A surface of aromatic and aliphatic side chains, bordered by proline-rich loops and carrying little charge, poses a particular problem: a binder has to cover the nonpolar groups without leaving the backbone polar groups among them unsatisfied. Here that surface belongs to the peptidase S39 domain of protein P1 from Potato leafroll virus.

The target sequence is: VEGYKGFSVPQKPPKSAVIELQHENGSHLGYANCIRLYSGENALVTAEHCLEGAFATSLKTGNRIPMSTFFPIFKSARNDISILVGPPNWEGLLSVKGAHFITADKIGKGPASFYTLEKGEWMCHSATIDGAHHQFVSVLCNTGPGYSGTGFWSSKNLLGVLKGFPLEEECNYNVMSVIPSIPGITSPNYVFE

The starting minibinder, 63 residues long, is: QYDFNQPSPNGGPLTEHEKRVLARIFARAGDLEMLEKLKPKMKKEDFEKAKKLYLEYIEEQKQ

Predicted complex (target, then binder):
């Protein structure tokens, strides 16, 4: 919402799960978030449109990995979300751990947080999950250029990612892309249910 | 669900690494249908390792 008054404080993201995406030349592009899939495999989640020409980077290790080397296990342009697994040892190279997440069918209203990297320091920003908006969820928050792909968090669970389209700046509400329930990937295949 | 004809990020067929990643994901998630669809597309040794992980998943589900 235009005029939303939130709070920002220095604070690192849960489990060091949020990473910066950069252009090849090193300038800031957006963010991606590391989740632990139900299977135990770690993956990155970000807005699908943030991937072109992007490099995943870590200030802690100094490593940069082209997102073009990541393997998408799910992608949807319509829902503007991609879930990808990296080349061998990508988690160590980026110094990330997979966080827990909530699939779209379980998203509820309430307070949330998102993170940005500002001059080498992580900042935590307040947000409020508002409600459904077609295939997305509306979120009350203040955003700026380059926030695309950063996750919205409730406690230590990833709820979704900020869409990176400029059209989000023209809406009355920001929206997040949400993680679909995909049997075998983001949800269990229970034998006894 | 998953499109096995999807090209590798490098523009060619899925690499052996990528097939192993998919096999582990399906196995650990208990998705035998998708794991069996990978069987003819991957090395026998890699499939057997993934099948073992699947069987471990099934055994854990009984507890």
């Amino acid at each position: 919402v235009e005029g939303y008054k939130g709070f920002s404080v220095p604070q690192k993201p849960p489990k060091s799960a949020v990473i910066e995406l950069q252009h090849e030349n090193g300038s800031h592009l957006g963010y991606a978030n590391c989740i632990r899939l139900y299977s135990g495999e770690n993956a990155l989640v970000t807005a699908e449109h943030c991937l072109e020409g992007a490099f995943a980077t870590s200030l802690k290790t100094g490593n940069r990995i082209p997102m073009s080397t990541f393997f998408p296990i799910f992608k949807s342009a319509r829902n503007d979300i991609s879930i990808l697994v990296g080349p061998p040892n990508w988690e160590g190279l980026l110094s990330v751990k997979g966080a827990h997440f909530i699939t779209a069918d379980k998203i509820g209203k309430g307070p949330a947080s998102f993170y940005t990297l500002e001059k080498g320091e992580w900042m935590c920003h307040s947000a409020t999950i508002d409600g459904a908006h077609h295939q997305f969820v509306s979120v009350l928050c203040n955003t700026g250029p380059g926030y695309s792909g950063t996750g919205f968090w409730s406690s230590k669970n990833l709820l979704g990612v900020l869409k990176g389209f400029p059209l989000e700046e023209e809406c009355n509400y920001n929206v997040m892309s949400v993680i679909p329930s995909i049997p075998g990937i983001t949800s269990p295949n229970y034998v006894f249910e | 669900q998953y499109d096995f004809n999807q090209p590798s990020p490098n523009g060619g067929p899925l690499t052996e690494h990528e097939k192993r990643v998919l096999a582990r994901i399906f196995a650990r998630a208990g998705d035998l249908e998708m794991l069996e669809k990978l069987k003819p597309k991957m090395k026998k040794e890699d499939f057997e390792k993934a099948k073992k992980l699947y069987l471990e998943y099934i055994e854990e589900q009984k507890q």

All structures and outcomes here are computed predictions, and none has been measured experimentally.

The starting binder has no reliable placement on the target, so its residues have no assignable contacts. The first design makes the replacement E60K, reversing a charge in the binder's third helix. It ranks about the same and is still unplaced, leaving the starting sequence as the current lead.

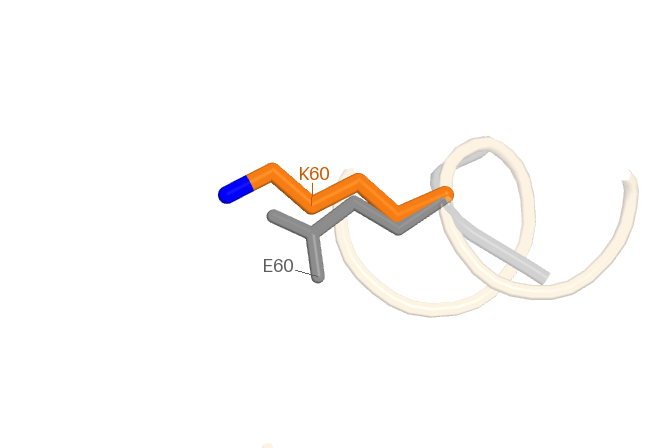
E60K, with no target residue near enough to draw; close-ups show the old side chain in gray, the new in orange and target residues in blue. The close-ups each come from a single predicted structure, whose polar contacts are dashed; some don't hold up in repeat predictions, and the text doesn't count them.

D31N turns a loop carboxylate into an amide of similar size. The predicted effect is neutral, and no defined binding mode emerges.

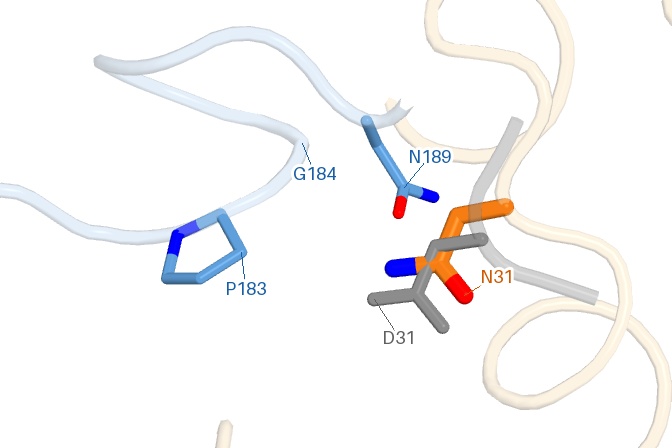
D31N, with target residues P183, G184 and N189.

I25Y/A29S puts a bulky phenol and a small hydroxyl in place of two nonpolar side chains in the first helix. This design is expected to be a weaker binder. Its position remains uncertain, and the two effects cannot be separated.

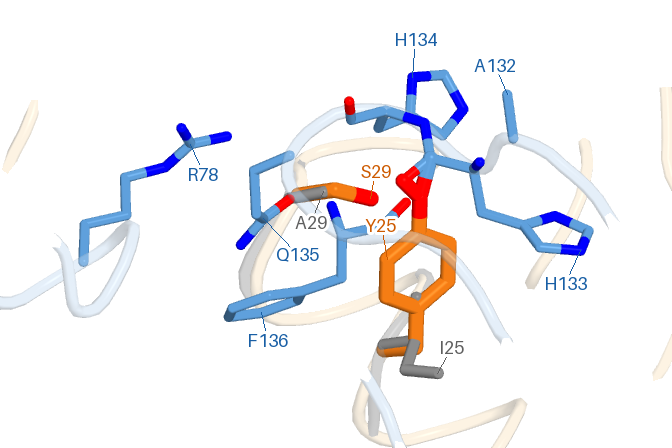
I25Y/A29S, with the old binder superposed on the new and target residues including R78, H134 and F136.

R28N exchanges a long cationic side chain in the first helix for a short amide. It is predicted to impair binding. Reach or charge may matter, though there are no dependable contacts to show which.

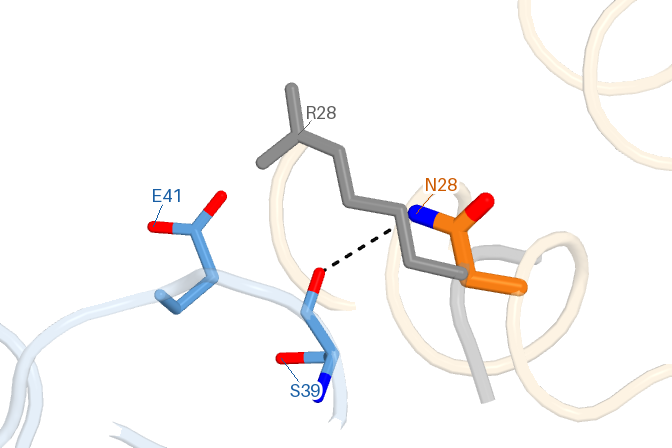
R28N, with target residues S39 and E41.

In the same helix, E18R swaps an acid for a base. The ranking is essentially unchanged, and the binder still has no settled position.

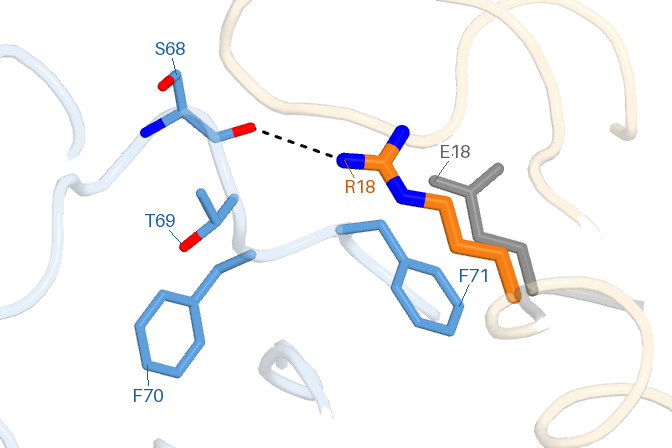
E18R, with target residues S68 through F71.

Q6W/R28T adds an indole to the binder's N-terminal loop and shortens the helical arginine to threonine. The design ranks lower. Losing the arginine is a plausible cause, given R28N, but the complex is ill defined and the tryptophan could contribute.

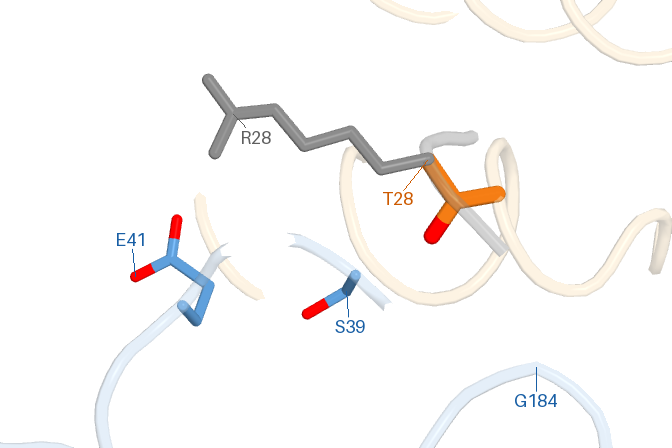
R28T, with target residues S39, E41 and G184.

R28H tries an imidazole at that position, with nothing else altered. The predicted effect is negative. No reliable geometry appears, but histidine, like asparagine, is shorter than arginine and largely uncharged, which may be their shared drawback.

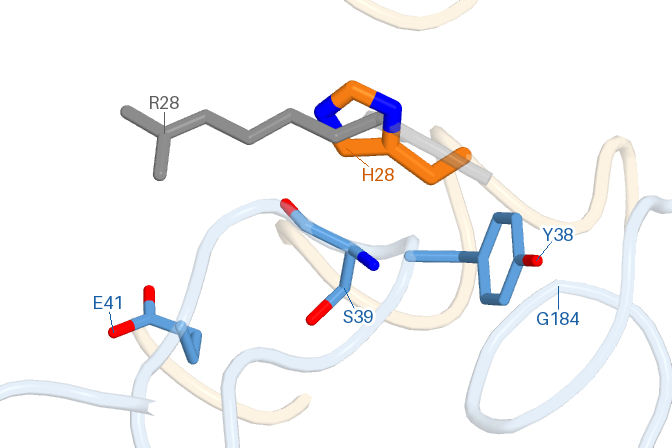
R28H, with target residues Y38, S39, E41 and G184.

H17F replaces a polar ring early in the first helix with a hydrocarbon ring. A weaker binder is expected. Phenylalanine gives up histidine's side-chain hydrogen bonding, although the uncertain placement leaves that explanation tentative.

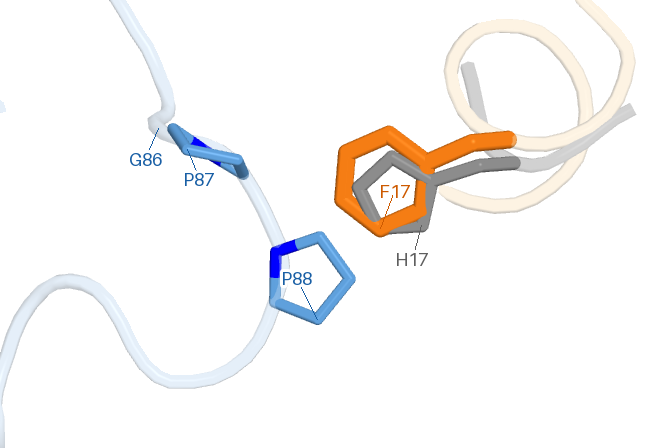
H17F, with target residues G86, P87 and P88.

K39S removes a positive charge from the second helix. Predicted binding stays about level and the binder remains unplaced, so the starting sequence is still the current lead.

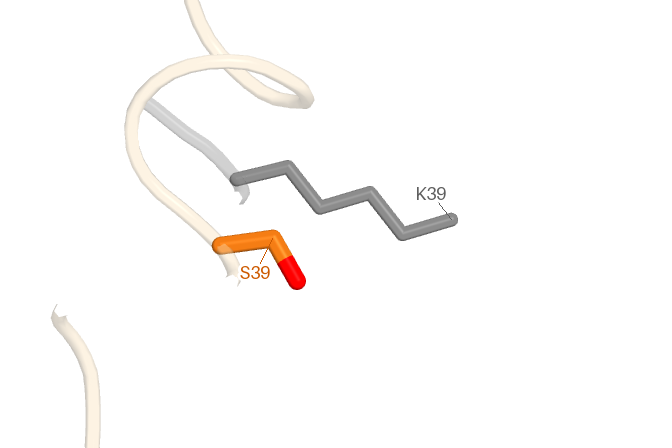
K39S, with no target residue near enough to draw.

P9S/I58V frees the N-terminal loop from one proline ring and trims a methyl group from the third helix. The pair is predicted to improve binding and becomes the current lead. The binder now adopts a defined position, with its S9 against target T69, while its V58 makes no consistent contact. Serine allows more backbone freedom and restores an amide NH, which may let the loop settle onto the surface, but this design alone cannot apportion the credit.

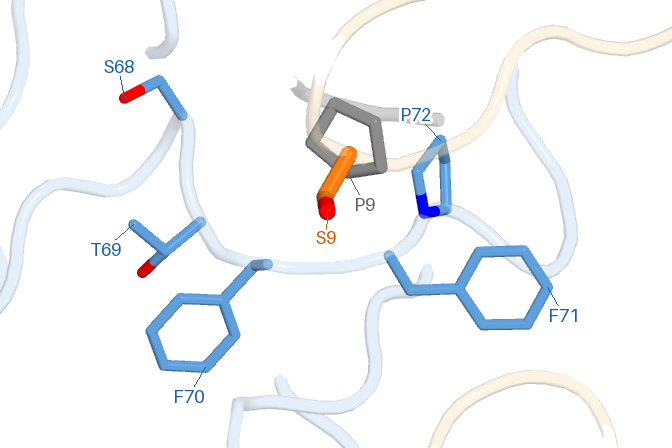
P9S, with target residues S68 through P72.

S9P puts proline back in place of the serine touching target T69, while keeping the binder's V58. It ranks lower, and the defined placement disappears. This isolates position 9: valine at 58 is not sufficient, and the serine is needed in this background, probably because proline restricts the loop's shape.

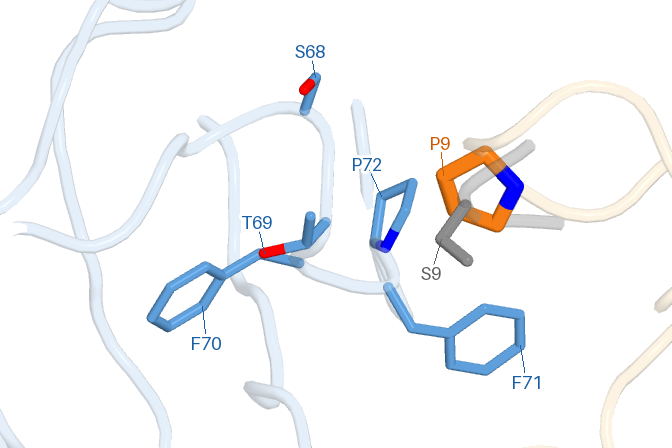
S9P, with target residues S68 through P72.

E18Q neutralizes a first-helix glutamate that lies against target F71. The predicted effect is slightly negative. Glutamine keeps that contact, but the binder shifts. Its Y2 and F4 reach target I182 and I73 respectively, and its S9 hydrogen bonds to the backbone of target F70. Meanwhile, its I25 leaves target E41 and its A29 leaves target G184. The gains along the loop seem not quite to repay the losses along the helix, and the glutamate stays.

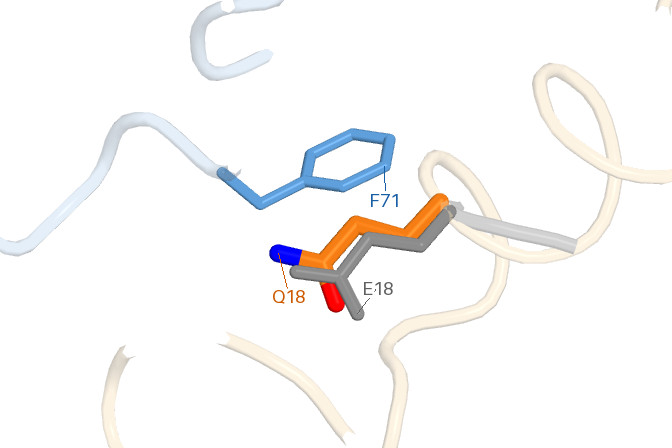
E18Q, with target residue F71.

P7Y replaces another proline of the N-terminal loop, one with no persistent target contact. This design is expected to be a much stronger binder and takes over as the current lead. The tyrosine rests on target I73, which binder residues Y2 and I25 cease to touch. The binder's S9 also gains target F71, and its I25 meets target S39. A broad ring suits an exposed isoleucine and probably anchors the loop by burying nonpolar surface, though removing the proline may help in its own right.

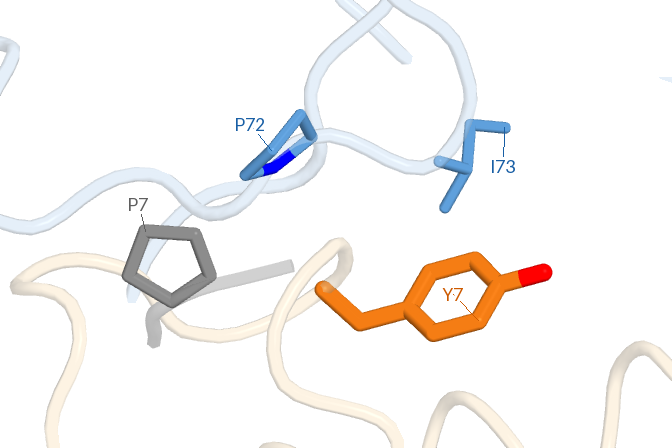
P7Y, with the old binder superposed on the new and target residues P72 and I73.

S8I places a branched hydrocarbon between the binder's Y7 and S9, where serine only grazes target F71 and P72. It is predicted to impair binding severely, and the binder can no longer be placed reliably. Such light contacts do not explain so large a loss. Perhaps the loop needs a small or polar residue here to present its two neighbors to the target. Serine is retained.

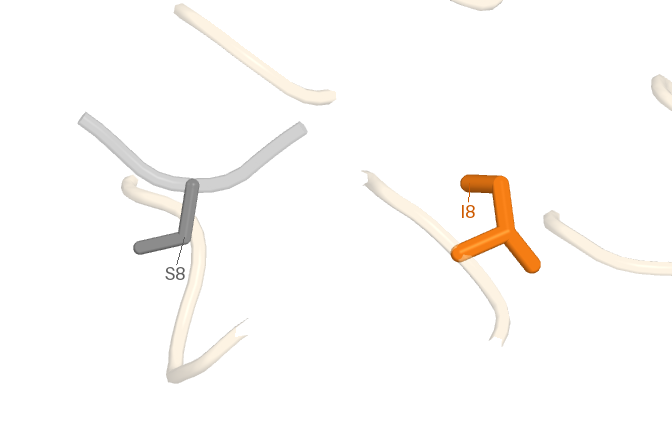
S8I, with the old binder superposed on the new and no target residue near enough to draw.

V58R introduces a long, basic side chain in the third helix, where valine just brushes target E193. The design ranks higher and becomes the current lead. The arginine itself finds no steady partner, and the changes appear elsewhere. Binder A29 forms a backbone-to-backbone hydrogen bond with target V191, binder D31 settles against the same valine, and binder Q61 meets target Y190. In exchange, binder Y57 loses its contact with target V191 and its hydrogen bond to the backbone of target N189, while binder I25 leaves target S39. The benefit seems indirect, possibly a better seating of the target's C-terminal segment, encouraged by loose attraction to its acidic end.

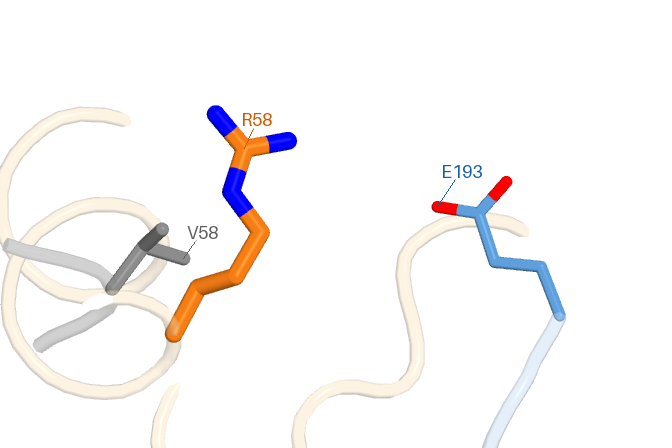
V58R, with target residue E193.

I25Y/R28Y puts two tyrosines on the first helix. In the current lead, I25 touches target I73 and I185, while R28 lies along target Y38, S39, G184 and P188 and hydrogen bonds to the backbones of Y38 and P188. The predicted effect is strongly negative, and the defined binding mode is lost. The rings may crowd the interface, and tyrosine cannot reproduce arginine's several hydrogen bond donors. Both designs containing I25Y rank lower, but neither tests it alone.

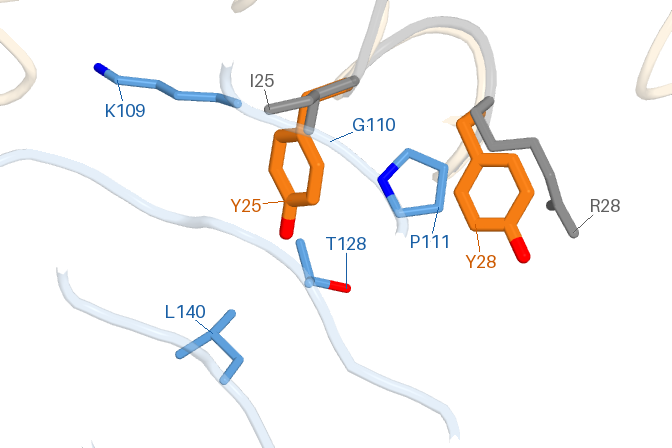
I25Y/R28Y, with the old binder superposed on the new and target residues including K109, P111 and L140.

R28T/Q61V changes that same backbone-bridging arginine along with a third-helix glutamine that rests on target Y190 and F192. The design probably ranks lower and is not carried forward. Valine keeps both aromatic contacts, whereas threonine touches only target S39. Binder A29 trades its backbone hydrogen bond with target V191 for one to N189, and binder Y57 gains target F192, but binder V21 and D31 lose target V85 and V191 respectively. Losing the arginine's bridge is the likelier cause of any decline, although the two replacements are not separated.

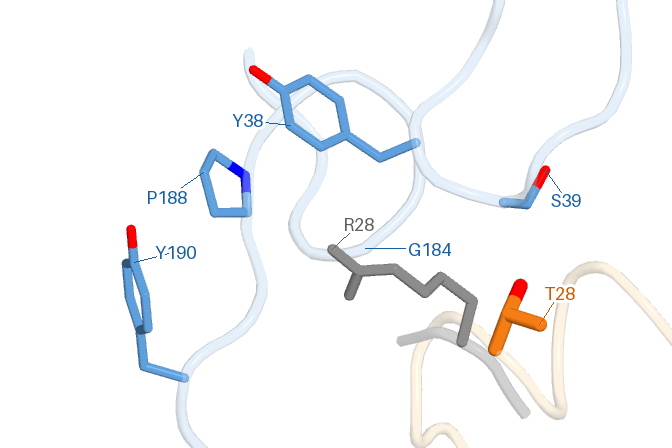
R28T, with target residues Y38, S39, G184, P188 and Y190.

The best design overall carries P7Y/P9S/I58R relative to the start. It ranks far higher than the starting binder, and its interface is predicted with moderate confidence.

Its sequence is: QYDFNQYSSNGGPLTEHEKRVLARIFARAGDLEMLEKLKPKMKKEDFEKAKKLYLEYREEQKQ

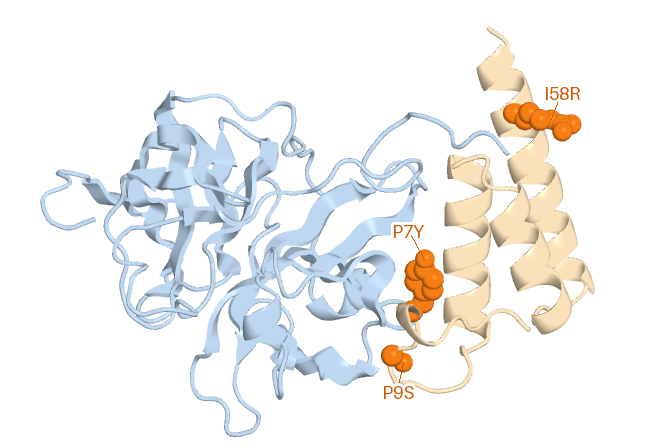
The final complex, with the target pale blue, the binder pale orange and the side chains that differ from the start as orange spheres.

The predictions favor a binder whose N-terminal loop lies across target T69, F71 and I73, with an aromatic ring at position 7 and small serines at 8 and 9. Along the first helix, binder E18, V21 and L22 gather around target F71, and the aliphatic I25 covers target I73 and I185. Polar groups secure the edges: binder H17 hydrogen bonds to the backbone of target G86, binder R24 forms a salt bridge with target E41, and the long arginine at 28 bridges the backbones of two target loops. The roles of binder V21, L22 and R24 rest on modelled contacts alone, since none is varied. Binder A29, D31 and Q61 hold the target's Y190 to F192 segment, and arginine is preferred to valine at 58 despite lacking a steady contact.

The predictions argue against proline at binder positions 7 and 9, isoleucine at 8, phenylalanine at 17 and, more mildly, glutamine at 18. Tyrosine at 25 is suspect, and every substitute tried for the arginine at 28 is best avoided.